# A nanobody interface with the toxin HicA

The target was the bacterial toxin HicA.

Target sequence: MGNSVPEILEKMRRAPASIRFTELTKVCDHYFESRQTTKTSHRTYKTPWRGDPRVNIQNSSGKAKPYQVRQVLRAVDKLETRRKKGGR

Starting nanobody, numbered sequentially along the chain: EVQLQASGGGLVQAGGSLRLSCAASGRTDSNYATAWFRQAPGKEREFVTAIRGDDGTTSYTDSVKGRFTISRDNAKNTVYLEMNSLKPEDTAVYYCATRVYAKKKKLSPEVRYFYWGQGTQVTVSS

This is the structural model for those sequences.
Amino acid sequence: MGNSVPEILEKMRRAPASIRFTELTKVCDHYFESRQTTKTSHRTYKTPWRGDPRVNIQNSSGKAKPYQVRQVLRAVDKLETRRKKGGR
Amino acid sequence: EVQLQASGGGLVQAGGSLRLSCAASGRTDSNYATAWFRQAPGKEREFVTAIRGDDGTTSYTDSVKGRFTISRDNAKNTVYLEMNSLKPEDTAVYYCATRVYAKKKKLSPEVRYFYWGQGTQVTVSS
């Protein structure tokens, strides 16, 4: 059963250690442009800003690493905060 | 860091024309795409049009095709939206926004846009 991006984001905040790699990939693909890579266990994404947070995720036996889940959350929050303020 | 300034809105009769401008300052050496979004009262903000910075490829939402034209003046780091044959349903606050590098992706998803200008009001009277 695949969760929607908003549902996965809520789960990432509540329980970062429970996030599967495929769930984190779905969120990252939704918000960011992937860099070209041939690796299936490791994905890197471009961000519109320079520096941190960066968006890199790794498959760890089907699960995402909790620190990468939190890093993605920070990146999504940065993107969404600017978008929601846009036009003020 | 990129700063955007949208301007050119106003009040116009149906059938009339306006030109909006989106001037960018700051770092613009990345491969950006620039889009216009609009938000009518009580509605969600929606994609109108975009232009790629690298090759000038454009995209338009169906309701504005043939009436609106997006263009870019690279020397001025400014994107323009020529709006012709305006209709009351075009009434909205118009926002310009940029995203970094949109290789072979749709330009319409608002979630990908990080840098936003202030809105400029367009009002089309009957």
């Amino acid at each position: 059963m695949g969760n929607s991006v908003p549902e996965i984001l809520e789960k990432m905040r509540r329980a970062p250690a429970s996030i599967r790699f495929t769930e984190l990939t779905k969120v990252c693909d939704h918000y960011f442009e992937s860099r070209q890579t041939t690796k299936t266990s490791h994905r890197t994404y471009k961000t519109p800003w320079r520096g941190d947070p960066r968006v890199n995720i790794q498959n760890s036996s089907g699960k995402a690493k909790p620190y990468q889940v939190r890093q993605v959350l920070r990146a999504v929050d940065k993107l969404e905060t600017r978008r929601k303020k846009g036009g003020r | 860091e990129v700063q955007l300034q949208a301007s050119g809105g106003g009040l116009v009769q149906a059938g009339g024309s306006l030109r909006l401008s989106c001037a960018a300052s700051g770092r613009t050496d990345s491969n950006y795409a620039t889009a216009w979004f609009r938000q009518a009262p009580g509605k969600e903000r929606e994609f109108v049009t975009a232009i790629r910075g690298d090759d000038g490829t454009t995209s338009y939402t169906d309701s504005v095709k043939g009436r609106f034209t997006i263009s870019r003046d690279n020397a001025k780091n400014t994107v323009y939206l020529e709006m012709n044959s305006l209709k009351p349903e075009d009434t909205a606050v118009y926002y310009c926004a940029t995203r970094v590098y949109a290789k072979k992706k749709k330009l319409s998803p608002e979630v990908r846009y990080f840098y936003w200008g202030q809105g400029t009001q367009v009002t089309v009277s009957s």

None of these binders was made or assayed; all structures and binding effects are computed predictions.

## CDR3 and the surface around the target's Pro48

The first design combined Val100Phe, Val111Ile and Phe114Tyr in CDR3 and was predicted to come out far behind the starting nanobody, the initial working design. Val100 had rested on the target's Pro48, Val111 on its His30 and Tyr31, and Phe114 on its Pro48, Trp49, Lys78, Leu79 and Arg82. The variant could not be placed reliably on HicA, and no single mutation could be blamed.

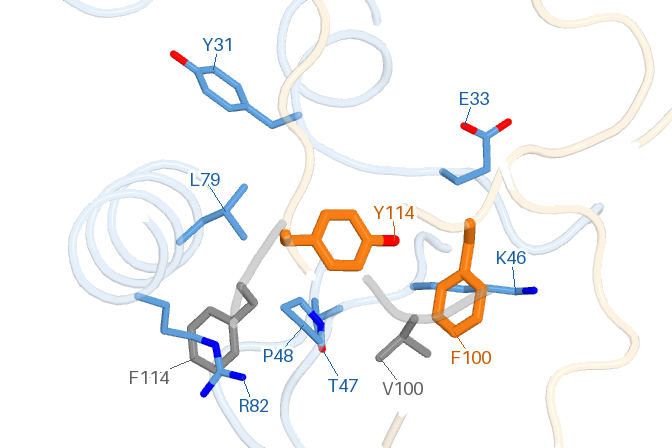
Phe114Tyr and Val100Phe near the target's Pro48, Leu79 and Arg82, with old side chains gray, new ones orange and target residues blue. Throughout, dashed lines are the polar contacts of just the one model drawn; the text counts only contacts that most of the models share.

Once Tyr101Trp was introduced into CDR3, binding was expected to fall steeply. The tyrosine had grazed the target's Glu33 and Lys46, and the larger indole grazed only Glu33. So small a change in contacts did not explain the loss.

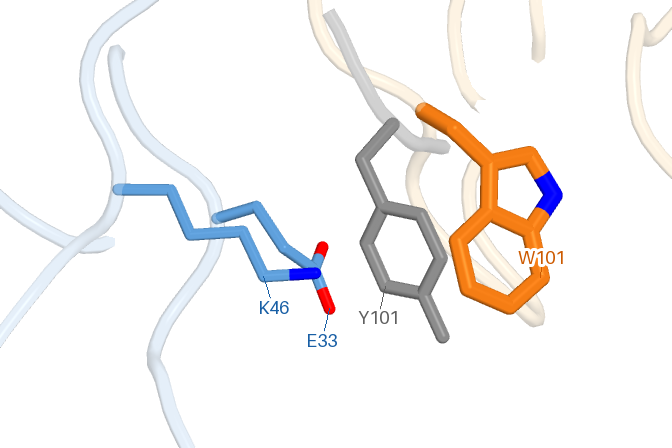
Tyr101Trp beside the target's Glu33 and Lys46.

Given Arg27Phe in CDR1 with Tyr113Leu and Phe114Tyr in CDR3, the next design was expected to fall far short of the working design. Arg27 had leaned on the target's Arg50 despite their like charges, and Tyr113 had brushed its Leu79 and Arg83. No dependable binding geometry emerged, so any benefit from relieving the repulsion was hidden.

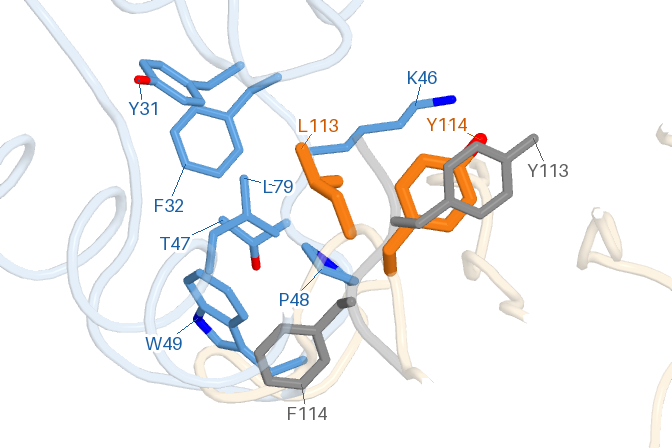
Phe114Tyr and Tyr113Leu laid onto the earlier design's pose, with the target's Pro48, Trp49 and Leu79.

Val100Asn, Phe114Met and Tyr115Val together appeared to leave predicted affinity much lower. All three CDR3 residues had faced the target's Pro48, Tyr115 only lightly. The new complex was unresolved; removing two aromatic rings and adding a polar amide plausibly spoiled the fit to this largely nonpolar patch.

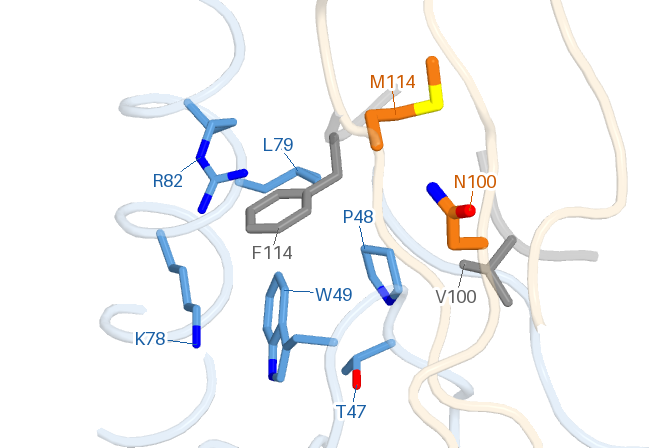
Phe114Met and Val100Asn laid onto the earlier design's pose, near the target's Pro48, Trp49 and Leu79.

## CDR1 and the target's helical surfaces

Tried alone, Val111Leu was predicted to finish far behind the working design. Valine had packed against the target's helical His30 and Tyr31, whereas the leucine variant had no trustworthy placement. Leucine is equally nonpolar but branches farther from the backbone, which suggested that shape mattered here.

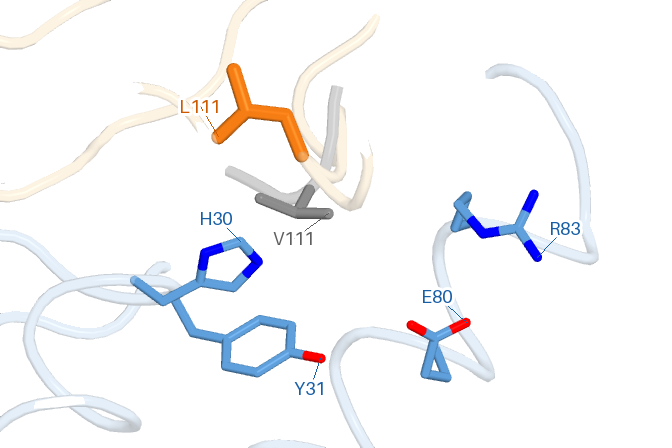
Val111Leu near the target's His30 and Tyr31.

With Tyr32Asp in the binder's CDR1, binding was expected to increase. The tyrosine had only skimmed the target's Pro48, and the aspartate made no lasting contact. Elsewhere, the binder's Ala102 settled against the target's Glu33, while its Arg112 left the target's Phe32. The benefit may have been indirect, through loop adjustment or a better charge match with this basic toxin. This became the working design.

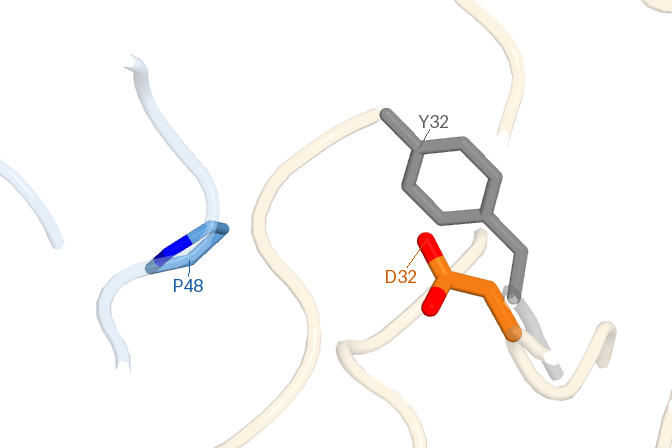
The binder's Tyr32Asp mutation and the target's Pro48.

Given Phe114Tyr alone, the variant was expected to bind far less well than the new working design. The ring still met the target's Pro48, Trp49, Lys78, Leu79 and Arg82, while the binder's framework Arg45 drew near the like-charged Arg83 of HicA. That repulsion, or a poorly accommodated hydroxyl, may have contributed, but the preserved packing gave little hint of so large a loss.

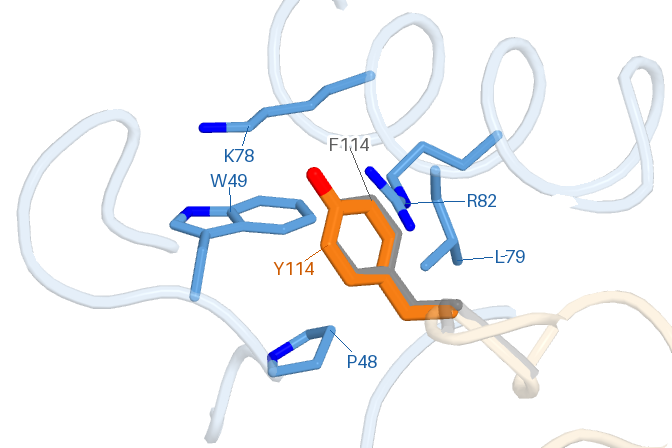
Phe114Tyr among the target's Pro48, Trp49, Lys78, Leu79 and Arg82.

Glu110Asp in CDR3 seemed to lower predicted affinity sharply. The glutamate had lain along the target's Arg83 and formed a salt bridge with it, and the variant found no convincing orientation. Aspartate keeps the charge but is one methylene shorter, so reach was probably important.

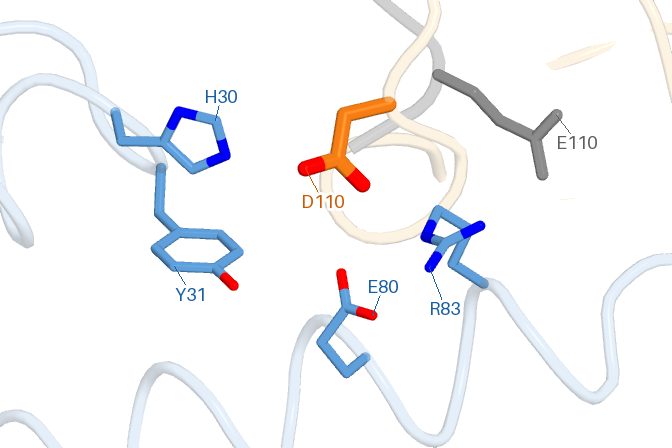
Glu110Asp laid onto the earlier design's pose, near the target's Arg83.

When Val111Ile, Arg112Tyr and Phe114Tyr were combined, the design was predicted to come out ahead. Position 111 shifted from the target's Tyr31 to its His30, and Tyr114 kept the phenylalanine's partners except Lys78. Arg112 had packed on the target's Tyr31, hydrogen-bonded to the backbone of Asp29 and His30, and paired with Glu33; Tyr112 merely brushed His30.

Elsewhere, the binder's Val100 gained a backbone hydrogen bond to the target's Lys46, and Tyr101 bonded to the backbone of the target's Tyr31 and packed on its Phe32. The binder's Ala102 and Trp116 lost their packing on the target's Glu33 and Arg83, respectively. CDR3 had apparently resettled, perhaps explaining why Tyr114 was now tolerated, though no one mutation could take the credit. All three were carried forward with Asp32 as the working design.

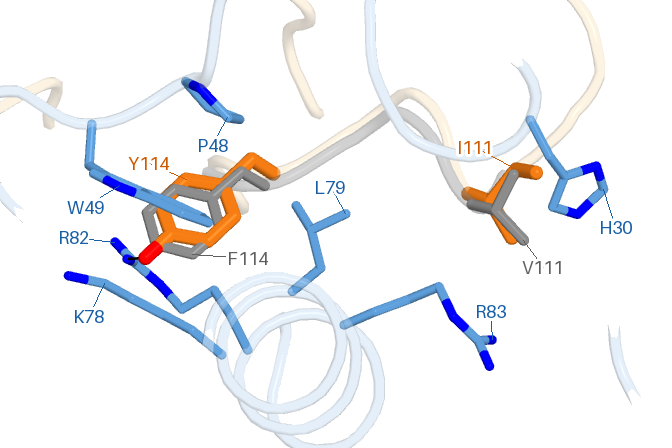
Phe114Tyr and Val111Ile with the target's His30, Pro48, Trp49, Leu79 and Arg82.

## CDR3 along the target's Asp29 to Ser34 and Lys46

Once Val100Phe, Tyr101Ile and Glu110Asp were added, binding was expected to drop far below that of the working design. Val100 had held the target's Lys46 and Pro48, Tyr101 had covered its Tyr31, Phe32 and Glu33, and Glu110 had paired with its Arg83. The prediction yielded no credible complex. Shortening Glu110 had already been costly alone, so the other mutations could not be judged.

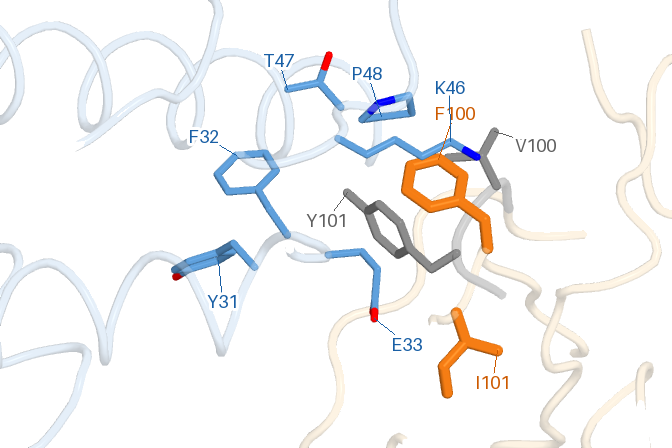
Val100Phe and Tyr101Ile near the target's Tyr31, Phe32, Glu33, Lys46 and Pro48.

Given Lys103His, Ile111Ser and Tyr114Glu, the variant was expected to fall well short. Lys103 had packed on the target's Glu33, bonded to it through its own backbone, and hydrogen-bonded to the backbone of Ser34. The variant's placement was uncertain. Besides replacing that lysine, it put small or charged polar groups at two packing positions, a likely further cost.

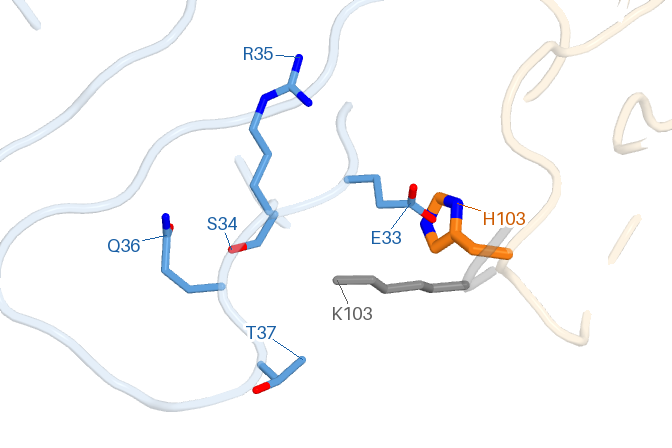
Lys103His laid onto the earlier design's pose, beside the target's Glu33 and Ser34.

Lys104Gln, Ile111Met and Tyr114Ala appeared to leave predicted affinity far lower. Lys104 had hydrogen-bonded to the backbone of the target's Asp29 and Phe32, at the end of a helix, where exposed carbonyls often welcome a positive charge. No reliable complex was obtained. Losing that charge, reshaping position 111 or removing the ring at 114 could each have mattered.

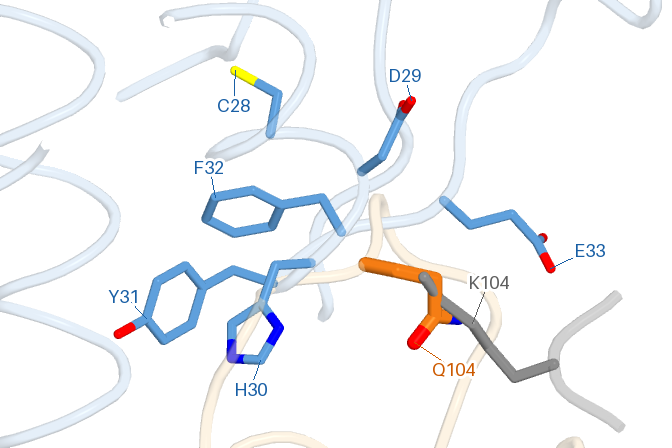
Lys104Gln laid onto the earlier design's pose, near the target's Asp29 and Phe32.

On its own, Val100Phe was predicted to come out behind the working design. The backbone hydrogen bond to the target's Lys46 survived, but valine's packing on Lys46 and Pro48 did not. The binder's Ile111 moved from the target's His30 to its Tyr31, Arg27 stopped packing on the target's Arg50, and Tyr114 gained a backbone hydrogen bond to the target's Arg82. The ring was probably too bulky to nestle where valine had.

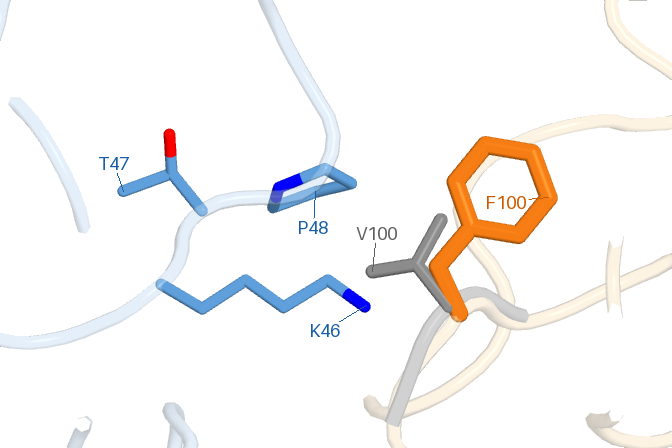
Val100Phe beside the target's Lys46, Thr47 and Pro48.

With Lys104Tyr as the only mutation, binding was expected to decrease greatly. The lysine's hydrogen bonds to the backbone of the target's Asp29 and Phe32 gave way to an ill-defined complex. A rigid, neutral phenol presumably could not replace a flexible, charged donor at the helix end.

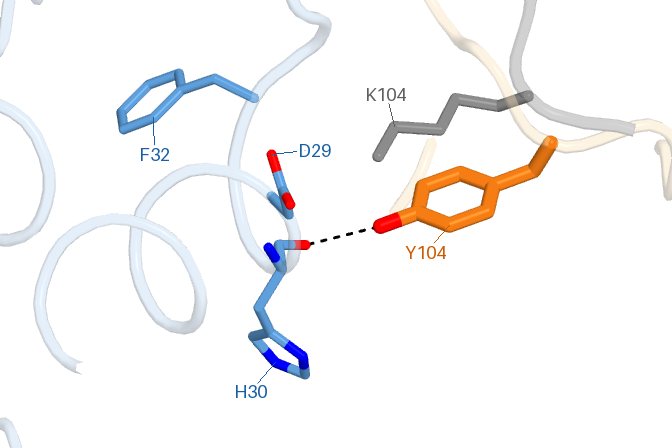
Lys104Tyr near the target's Asp29, His30 and Phe32.

Given Ala102Tyr, Ile111Phe and Tyr114Phe, the design was expected to fall short of the working design. Position 102 traded a backbone hydrogen bond with the target's Glu33 for a bond to the backbone of Tyr31 and packing on Phe32. Phe111 covered the target's Tyr31 as well as His30, and Phe114 exchanged the target's Leu79 for Lys78 and added a backbone bond to Arg82.

The binder's Lys105 and Tyr112 gained bonds to the target's backbone, and Tyr101 reached its Lys46. However, Val100 let go of that lysine, and Tyr101 lost its bond to the target's Tyr31. The new contacts may simply have displaced better ones.

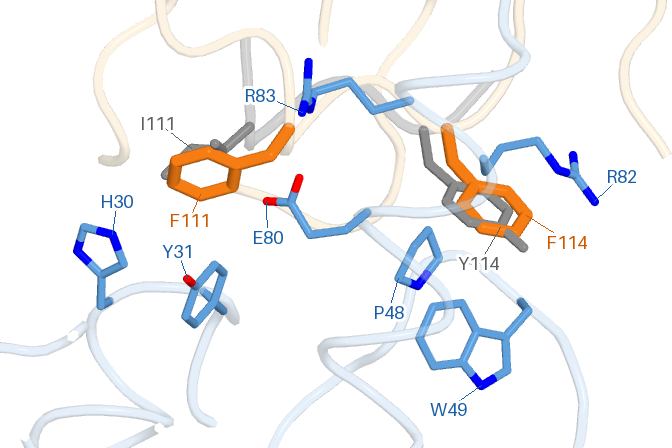
Tyr114Phe and Ile111Phe with the target's His30, Tyr31, Pro48, Trp49 and Arg82.

## The CDR3 base and the target's Arg82 and Arg83

Tyr115Phe seemed to leave predicted affinity much lower. In the working design, Tyr115 packed on the target's Pro48 and Arg82 and hydrogen-bonded to the Pro48 backbone. The variant could not be positioned with confidence. Since only the hydroxyl had been removed, that bond was probably an important anchor.

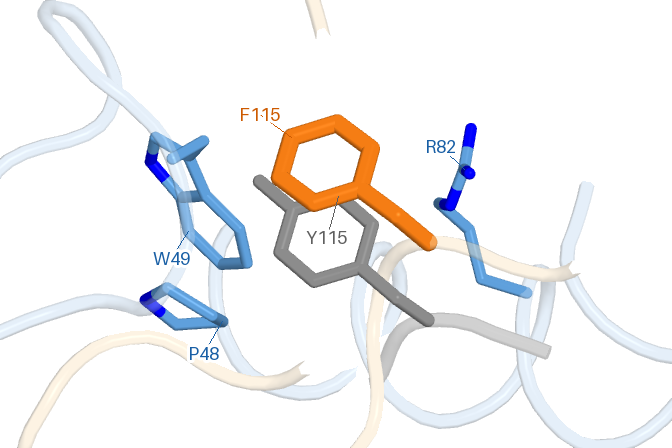
Tyr115Phe beside the target's Pro48, Trp49 and Arg82.

Put to the same comparison, Glu110Phe was predicted to land far behind. A ring can stack on arginine, but it cannot reproduce the glutamate's salt bridge to the target's Arg83, and no settled complex emerged. Together with the aspartate result, this suggested a need for both charge and length.

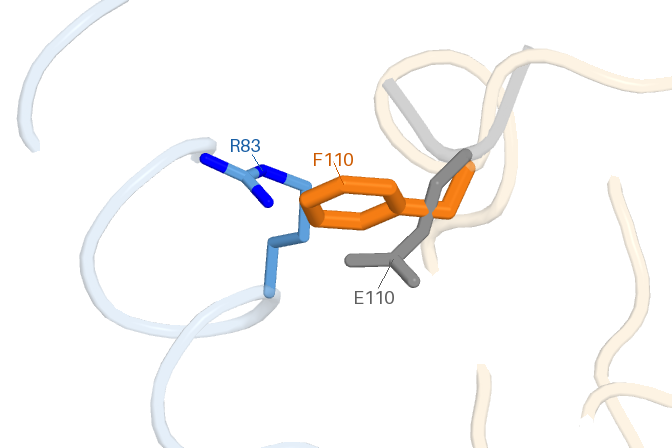
Glu110Phe laid onto the earlier design's pose, beside the target's Arg83.

Once Glu110Tyr, Ile111Arg and Tyr115Val were combined, binding was expected to decline steeply. The mutations removed the acid paired with the target's Arg83, the isoleucine packed on its His30 and the hydroxyl-bearing ring on its Pro48. The binding geometry was left undetermined, and extra positive charge near a basic surface may have compounded the losses.

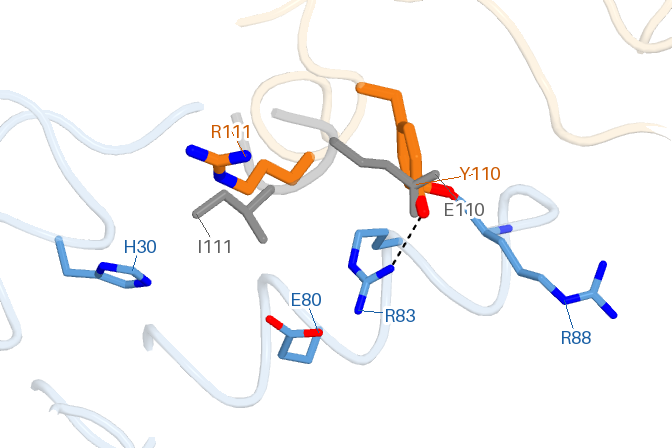
Ile111Arg and Glu110Tyr near the target's His30, Glu80 and Arg83.

## The interface as a whole

The best design carried Tyr32Asp, Val111Ile, Arg112Tyr and Phe114Tyr. It was predicted to bind far better than the starting nanobody, with moderate confidence in the modelled interface.

Its sequence: EVQLQASGGGLVQAGGSLRLSCAASGRTDSNDATAWFRQAPGKEREFVTAIRGDDGTTSYTDSVKGRFTISRDNAKNTVYLEMNSLKPEDTAVYYCATRVYAKKKKLSPEIYYYYWGQGTQVTVSS

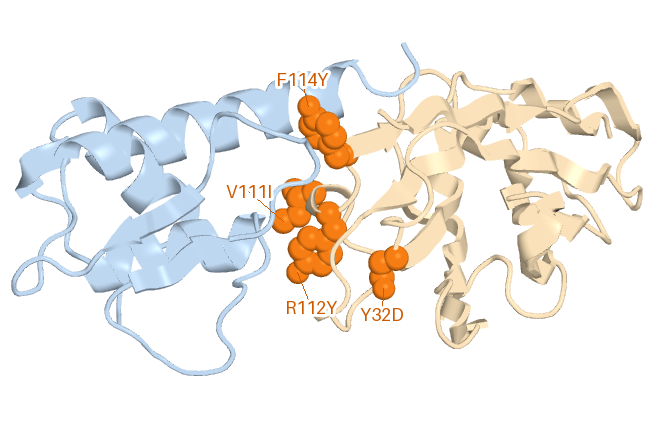
The whole final complex, with HicA pale blue, the binder pale orange and the side chains that differ from the start as orange spheres.

The predictions favored an interface carried mainly by CDR3, with framework Arg45, Tyr95 and Trp116 meeting the target's C-terminal region. Binder positions 100 to 104 relied heavily on hydrogen bonds involving the backbone. They favored a compact valine at 100 against the target's Lys46 and Pro48, tyrosine at 101 over its Tyr31 to Glu33, and lysine at 104 by its helix end. Ala102 and Lys103 also contributed contacts but were never changed alone.

Farther along the loop, the predictions favored glutamate at 110 for the target's Arg83, a β-branched nonpolar residue at 111 for its His30, an aromatic ring at 114 for its Pro48, Trp49, Leu79 and Arg82, and tyrosine at 115 to bond with the Pro48 backbone. Tyrosine at 114 was favored only alongside Ile111 and Tyr112. In CDR1, aspartate was preferred to tyrosine at 32 despite making no steady contact.

The predictions argued against larger side chains at 100 and 101, a shorter or neutral residue at 110, tyrosine at 104, leucine at 111 and loss of the hydroxyl at 115. Even conservative mutations could be costly on this surface, and their effect could depend on neighboring residues.